# Nanobody mutations at the surface of ThiamineS

The nanobody covers a surface of ThiamineS, from Thermodesulfobacteriota, that is built from β-strands and neighbouring loops. Nonpolar side chains and exposed backbone make up much of it, with charged residues at the edges.

Target sequence: MMTITIKLFAQFRIDRFKEEQRSFSAPLTSRQLLGELGIAVEELGVLMINGRHGDVDTLLNDGDSVGIFPLVGGG

Starting nanobody: QVQLVESGGGLVQAGGSLRLSCAASGSIFNMYLIGWYRQAPGKERELVAAIFIGLNLTYYADSVKGRFTISRDNAKNTVYLQMNSLKPEDTAVYYCAALFAATRRLYWGQGTQVTVSS

Predicted starting complex, target first:
């Protein structure tokens, strides 16, 4: 059981949430998390993992805080 | 290319305040993000506060919310970090950084030391 905090910004919040904890039965990458959220990697501007720039393909750890910022603002 | 020069660091007692400045050479209007990172000894750099210019969004790390304020003066091409109610755990080298969306390149200043004594 792995639990992460997900923080969404700007238009990524629309029809989703601002901040939510989610639990997963297996390790996953941020790329896989984006897929769960319905966010295309092409829409991603910055990924922050625990306050640091993150790579979408690095595995997330239990307790991680993930901030997801779009590349462009909502039009 | 953009060049970033930080100033305003120093030694301050806990509870005190400092204002950091980051002067940019070159245009900051095409930046995706400009902001402040810090690195304490033995730790990785972490984002403290940033302006996401294209998103019209200001971000603060949870550890500094309510104490730090980021602002910019476009006429001077300068970004500021007002740091109030400073704590010893705020001790770090503070770096100004800019990120361009088109290249995904992150540009760093040279850093300015902030030391908060108890």
């Amino acid at each position: 059981m792995m639990t992460i905090t997900i923080k969404l910004f700007a238009q990524f919040r629309i029809d989703r949430f601002k901040e939510e904890q989610r639990s997963f039965s297996a390790p996953l990458t941020s790329r896989q998390l984006l897929g769960e959220l319905g966010i295309a990697v092409e829409e991603l501007g910055v990924l922050m993992i625990n306050g640091r720039h993150g790579d979408v393909d690095t595995l997330l750890n239990d307790g991680d805080s993930v901030g997801i910022f779009p590349l462009v603002g909502g039009g | 290319q953009v060049q970033l020069v930080e100033s305003g660091g120093g030694l301050v007692q806990a509870g005190g305040s400092l204002r950091l400045s980051c002067a940019a050479s070159g245009s900051i209007f095409n930046m995706y993000l400009i902001g402040w990172y810090r690195q304490a000894p033995g730790k990785e750099r972490e984002l403290v506060a940033a302006i996401f210019i294209g998103l019209n969004l200001t971000y603060y790390a949870d550890s500094v919310k309510g104490r730090f304020t980021i602002s910019r003066d476009n006429a001077k091409n300068t970004v500021y970090l007002q740091m109030n109610s400073l704590k010893p755990e705020d001790t770090a080298v503070y770096y100004c950084a800019a990120l361009f969306a088109a290249t995904r390149r992150l540009y760093w200043g040279q850093g300015t030391q902030v030391t908060v004594s108890s």

All structures and effects described here come from computation, and none has been measured in an experiment. Residues are numbered sequentially along each chain, without an antibody numbering scheme. Each candidate adds mutations to the reference, the best nanobody so far, and is compared with it.

At the start, the nanobody's CDR1 lies against target Gly45, Val46 and Leu71, and CDR2 covers Phe9, Phe69, Pro70 and Val72. CDR3 reaches the target's Leu44, Gly45 and His53, while the framework meets its Lys7, Met48 and Gly51 to His53.

## The patch around target Val46, Pro70 and Leu71

With L99M in CDR3, predicted affinity increases. Leu99 only grazes target Val46 and His53, whereas methionine packs against Val46, probably because its longer, flexible chain reaches further. Binder Arg104 also gains contact with target Leu71 but loses its hydrogen bond to the Gly45 backbone. This candidate becomes the reference.

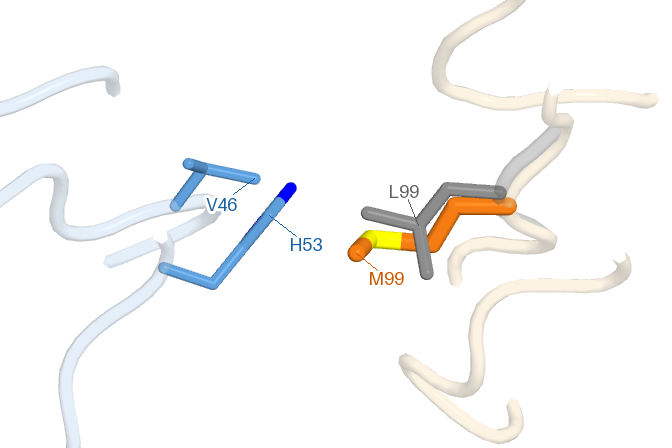
L99M near target Val46 and His53, with the old side chain in gray, the new one in orange and target residues in blue. Throughout, dashed lines are the polar contacts of just the one model drawn; the text counts only contacts that most of the models share.

L55V in CDR2 is predicted to be very harmful. Leu55 rests on target Pro70 and Val72, and with valine no reliable binding arrangement emerges. The shorter, β-branched side chain may fail to reach this nonpolar surface.

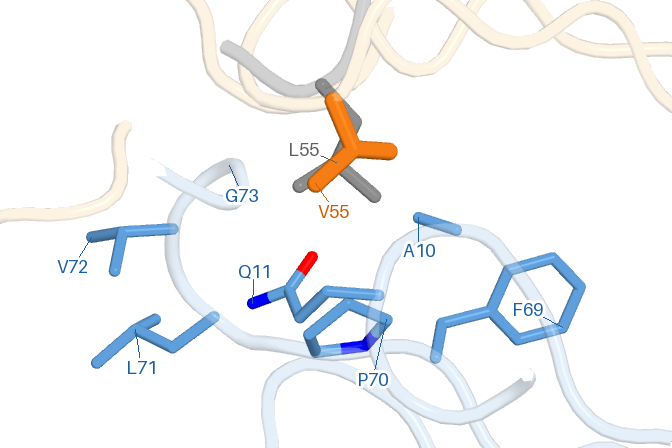
L55V beside target Phe69, Pro70 and Val72.

A101R in CDR3 is predicted to be harmless, but brings no gain and is not kept. Alanine and arginine both make only marginal contact with target Leu71, so the extra length finds little use here.

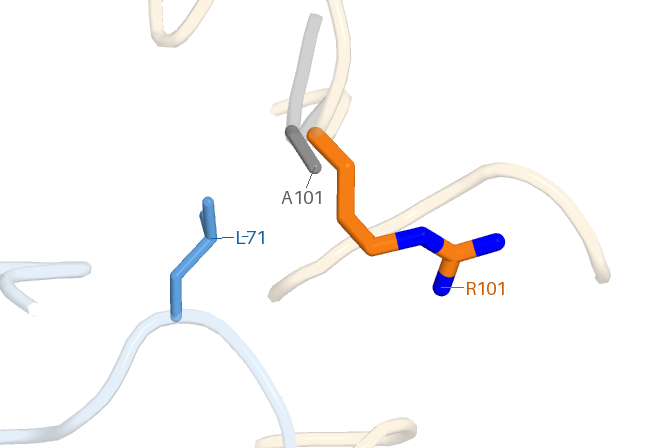
A101R beside target Leu71.

Y32Q/L57Q/L106F is predicted to destabilize the complex severely. In the reference, Tyr32 packs against target Gly45, Val46 and Leu71 and hydrogen-bonds to the Pro70 backbone. Binder Leu57 covers target Phe9 and Phe69, and binder Leu106 touches target His53. The candidate cannot be placed with confidence. Polar glutamines may suit these surfaces poorly, but the three effects cannot be separated.

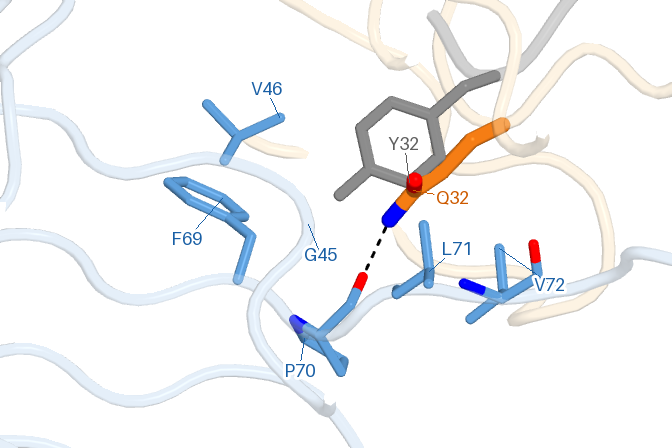
Y32Q with target Gly45, Val46, Pro70 and Leu71.

Predicted affinity also decreases sharply with Y32F/Y59F/L106Q, and no dependable model of the complex results. Binder position 32 loses its hydroxyl, the likely donor to the target backbone. So does Tyr59, which lies on target Phe9 and Phe69, while the residue facing target His53 turns polar. Any of these changes could contribute.

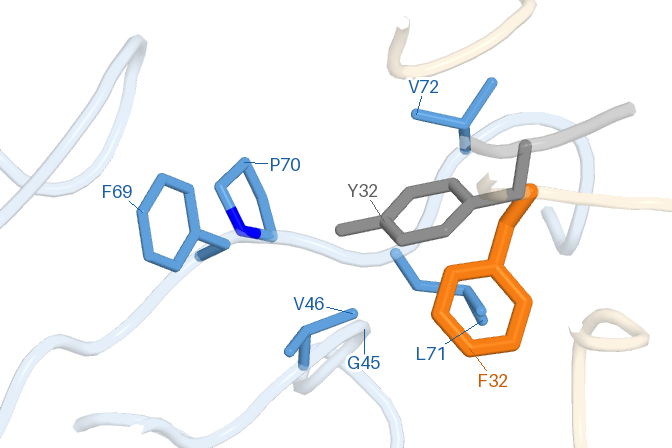
Y32F with target Gly45, Val46, Pro70 and Leu71.

L55R is predicted to be strongly destabilizing. A long, charged side chain replaces the leucine on target Pro70 and Val72, and the nanobody's placement becomes uncertain. Those residues offer nothing to compensate a buried charge, which may explain the loss.

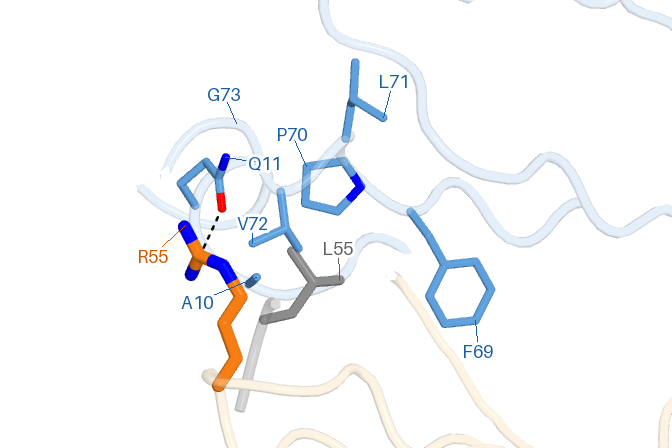
L55R near target Pro70, Leu71 and Val72.

Y32W decreases predicted affinity. Tryptophan still covers target Gly45, Val46 and Leu71, but its hydrogen bond goes to the backbone of Leu71 instead of Pro70, and binder Phe52 loses its packing on target Val46. The larger ring appears to disturb a close fit.

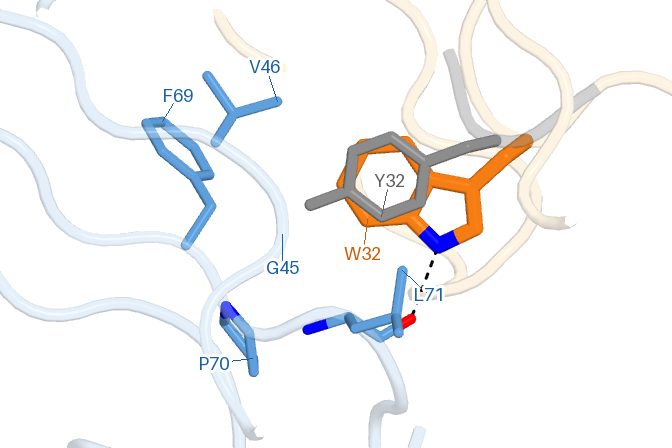
Y32W against target Gly45, Val46, Pro70 and Leu71.

L55M is predicted to be harmful, though less so than valine or arginine. Methionine keeps the contact with target Pro70 but trades Val72 for Ala10. The results at this position suggest that leucine's shape matters as well as its nonpolar character.

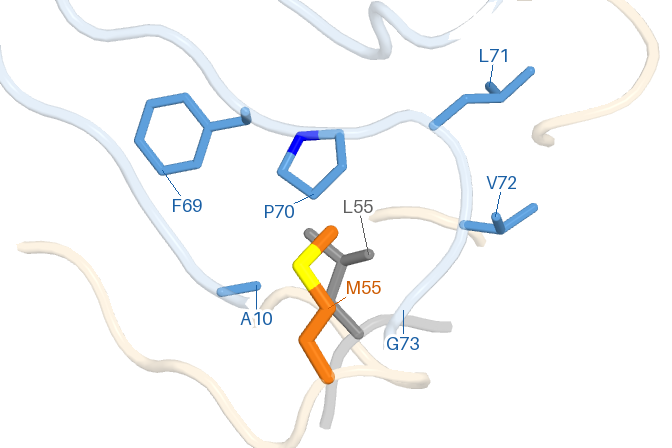
L55M among target Ala10, Pro70 and Val72.

Y32L is predicted to destabilize the complex. Leucine packs on target Gly45 and Val46 but gives up both the Leu71 contact and the hydrogen bond to Pro70. It seems to supply only part of what tyrosine offers.

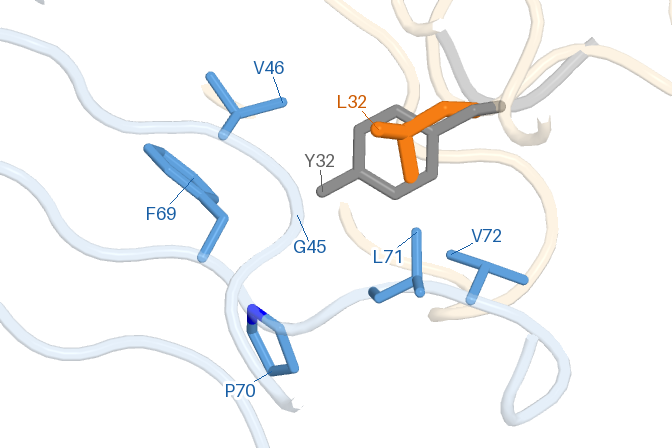
Y32L with target Gly45, Val46, Pro70 and Leu71.

## Target His53 and the surface around Phe69

With L106Y in CDR3, predicted affinity decreases. Both leucine and tyrosine pack against target His53, so the contacts do not explain the difference.

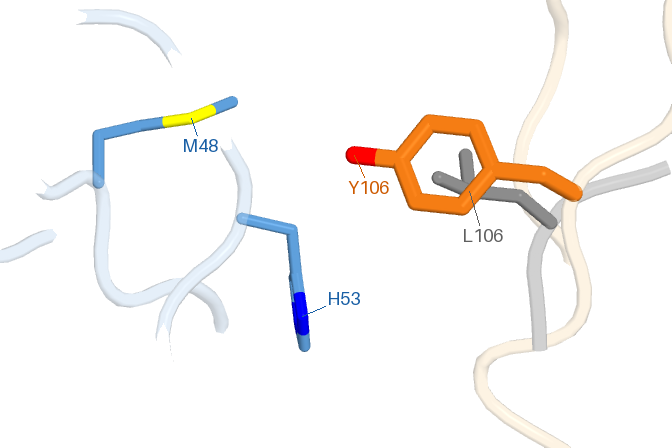
L106Y beside target Met48 and His53.

F52A in CDR2 is predicted to be highly damaging. The nanobody's Phe52 spans target Val46 and Phe69, and the alanine variant yields no credible bound structure. Removing the ring probably leaves a gap between these nonpolar side chains.

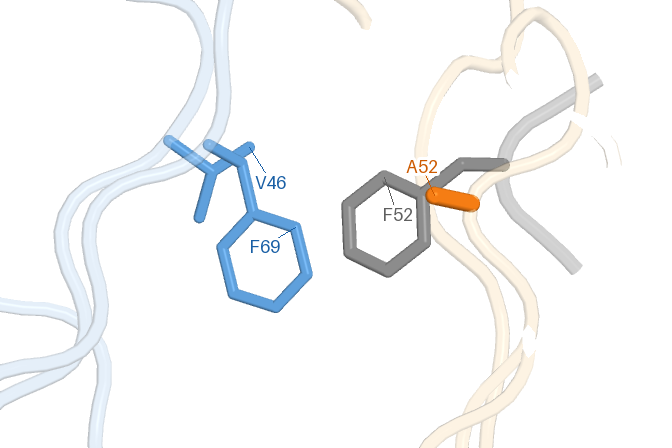
F52A facing target Val46 and Phe69.

Y32V/L55F/R104K causes a large decrease in predicted affinity. It alters the tyrosine bonded to target Pro70, the leucine on Pro70 and Val72, and the arginine that bonds to the Leu44 backbone and packs on Leu71. The resulting complex is too uncertain to show new contacts or to apportion the loss.

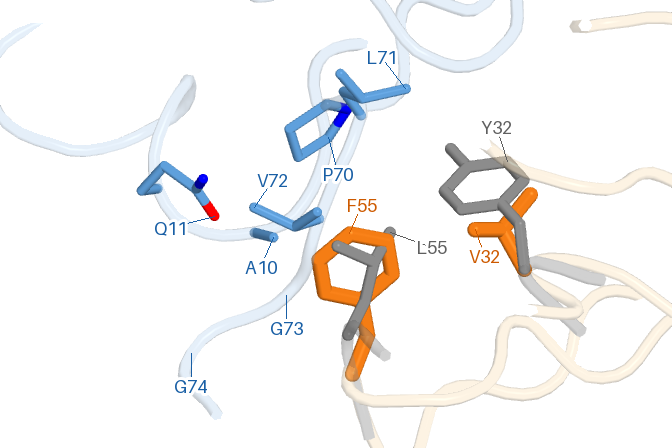
L55F and Y32V near target Pro70, Leu71 and Val72.

## The Phe9 edge and the target's C-terminal loop

M31I/L57E/A101R is predicted to stabilize the complex. Binder position 31 makes no lasting target contact with either residue. Leu57 packs on target Phe9 and Phe69, whereas Glu57 packs on Phe9 and Ala10, hydrogen-bonds to the Ala10 backbone and forms a salt bridge with Arg13. Binder Arg101 now packs on target Leu71 and bonds to its backbone. Elsewhere, binder Tyr59 loses target Phe9, and binder Leu106 loses target His53.

Glutamate is a plausible source of the gain, since its carbon chain can cover nonpolar surface while its carboxylate finds polar partners. It is never tested alone, however, and Arg101 engages more closely than it did as a single mutation. All three mutations enter the reference.

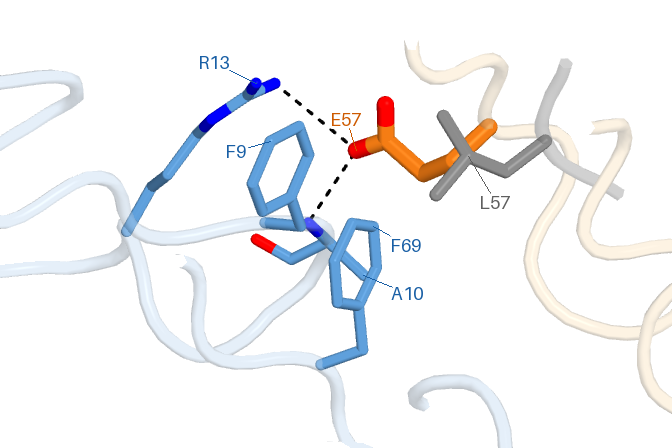
L57E with target Phe9, Ala10, Arg13 and Phe69.

Y32S/G54N/E57A is predicted to be severely harmful, and gives no trustworthy complex. It removes the Tyr32 ring and the Glu57 carboxylate that pairs with target Arg13. It also adds a side chain at binder Gly54, which skims target Gly73. Lost contacts and crowding are both possible causes.

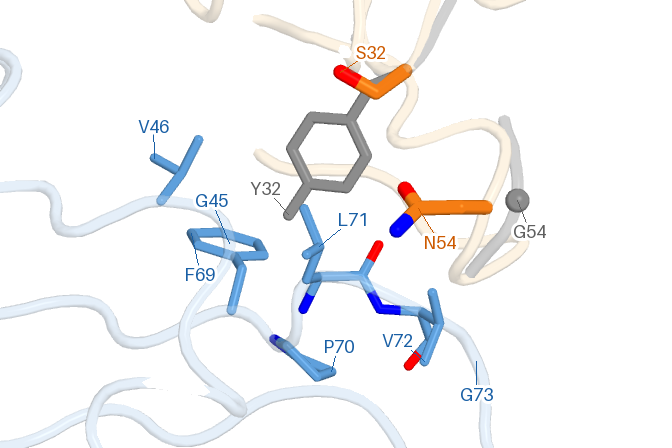
Y32S and G54N, laid onto the earlier design's pose, with target Val46, Pro70, Leu71 and Gly73.

Predicted affinity decreases with G54S/Y59S/R101F. Ser54 only brushes target Leu71 and Gly73, and Ser59 keeps the tyrosine's contact with Phe69 using a much smaller side chain. Phe101 still packs on target Leu71 but cannot make arginine's hydrogen bond. That loss and the smaller residue at 59 may outweigh the restored contact of binder Leu106 with target His53.

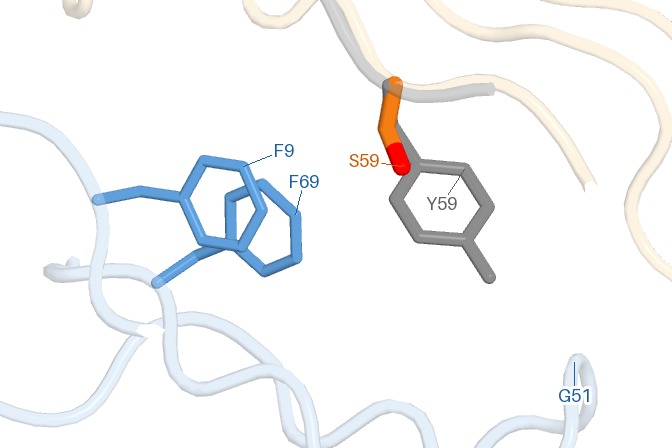
Y59S with target Phe9, Gly51 and Phe69.

I53P in CDR2 is predicted to be helpful. Neither isoleucine nor proline holds a contact with the target, so the effect is probably indirect, perhaps through proline restricting the loop's backbone. Binder Tyr32 gains a hydrogen bond to the target's Val46 backbone, and binder Arg101 gains packing on Val72 while losing its bond to Leu71. This candidate becomes the reference.

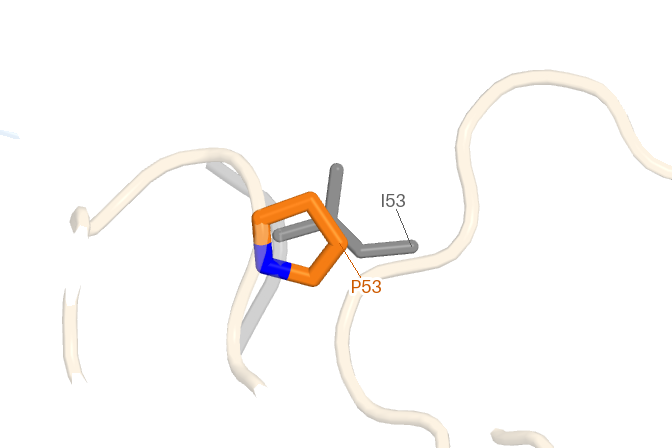
I53P, with no target residue close enough to be drawn.

Y32V on its own greatly decreases predicted affinity. Tyrosine packs on target Gly45, Val46 and Leu71 and bonds to the Val46 and Pro70 backbones, whereas valine scarcely reaches Val46. Binder Met99 and Arg101 also lose their packing on target Val46 and Val72, respectively, although binder Leu55 gains target Ala10. The tyrosine thus appears to support neighbouring contacts as well as its own.

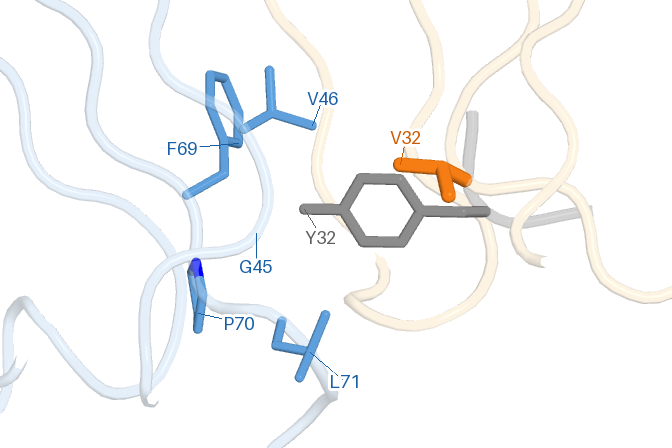
Y32V with target Gly45, Val46, Pro70 and Leu71.

## The interface as a whole

The best design carries M31I/I53P/L57E/L99M/A101R. Its predicted affinity is far higher than that of the starting nanobody, and its interface is modelled with confidence.

Final nanobody: QVQLVESGGGLVQAGGSLRLSCAASGSIFNIYLIGWYRQAPGKERELVAAIFPGLNETYYADSVKGRFTISRDNAKNTVYLQMNSLKPEDTAVYYCAAMFRATRRLYWGQGTQVTVSS

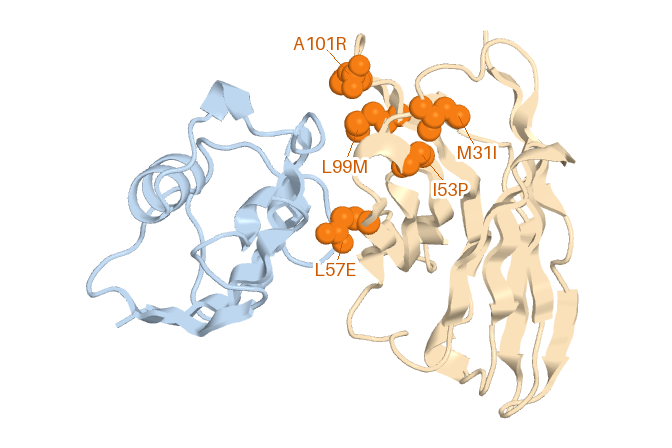
The final complex, with the target in pale blue, the nanobody in pale orange and the side chains that differ from the start as orange spheres.

The predictions favor close nonpolar packing on target Val46, Phe69, Pro70, Leu71 and Val72. On the binder, this calls for tyrosine at 32, whose ring packs while its hydroxyl can reach the target backbone, a phenyl ring at 52, leucine at 55 and methionine at 99. Proline at 53 seems to help from outside the contact surface.

Around that core, the favored design pairs Glu57 with target Ala10 and Arg13, lays Tyr59 on Phe69 and Arg101 on Leu71 and Val72, and bonds Arg104 to the Leu44 and Gly45 backbone. Their individual contributions are less certain. The framework contacts go untested: binder Tyr37 with target His53, Glu44 with Arg52, Leu47 with Met48 and Gly51, and Asp62 with Lys7. Binder Lys65 also lies near target Lys7, a possible repulsion.

The predictions argue against replacing binder Tyr32 with a smaller or larger residue, truncating Phe52, shortening, straightening or charging Leu55, and placing tyrosine at 106.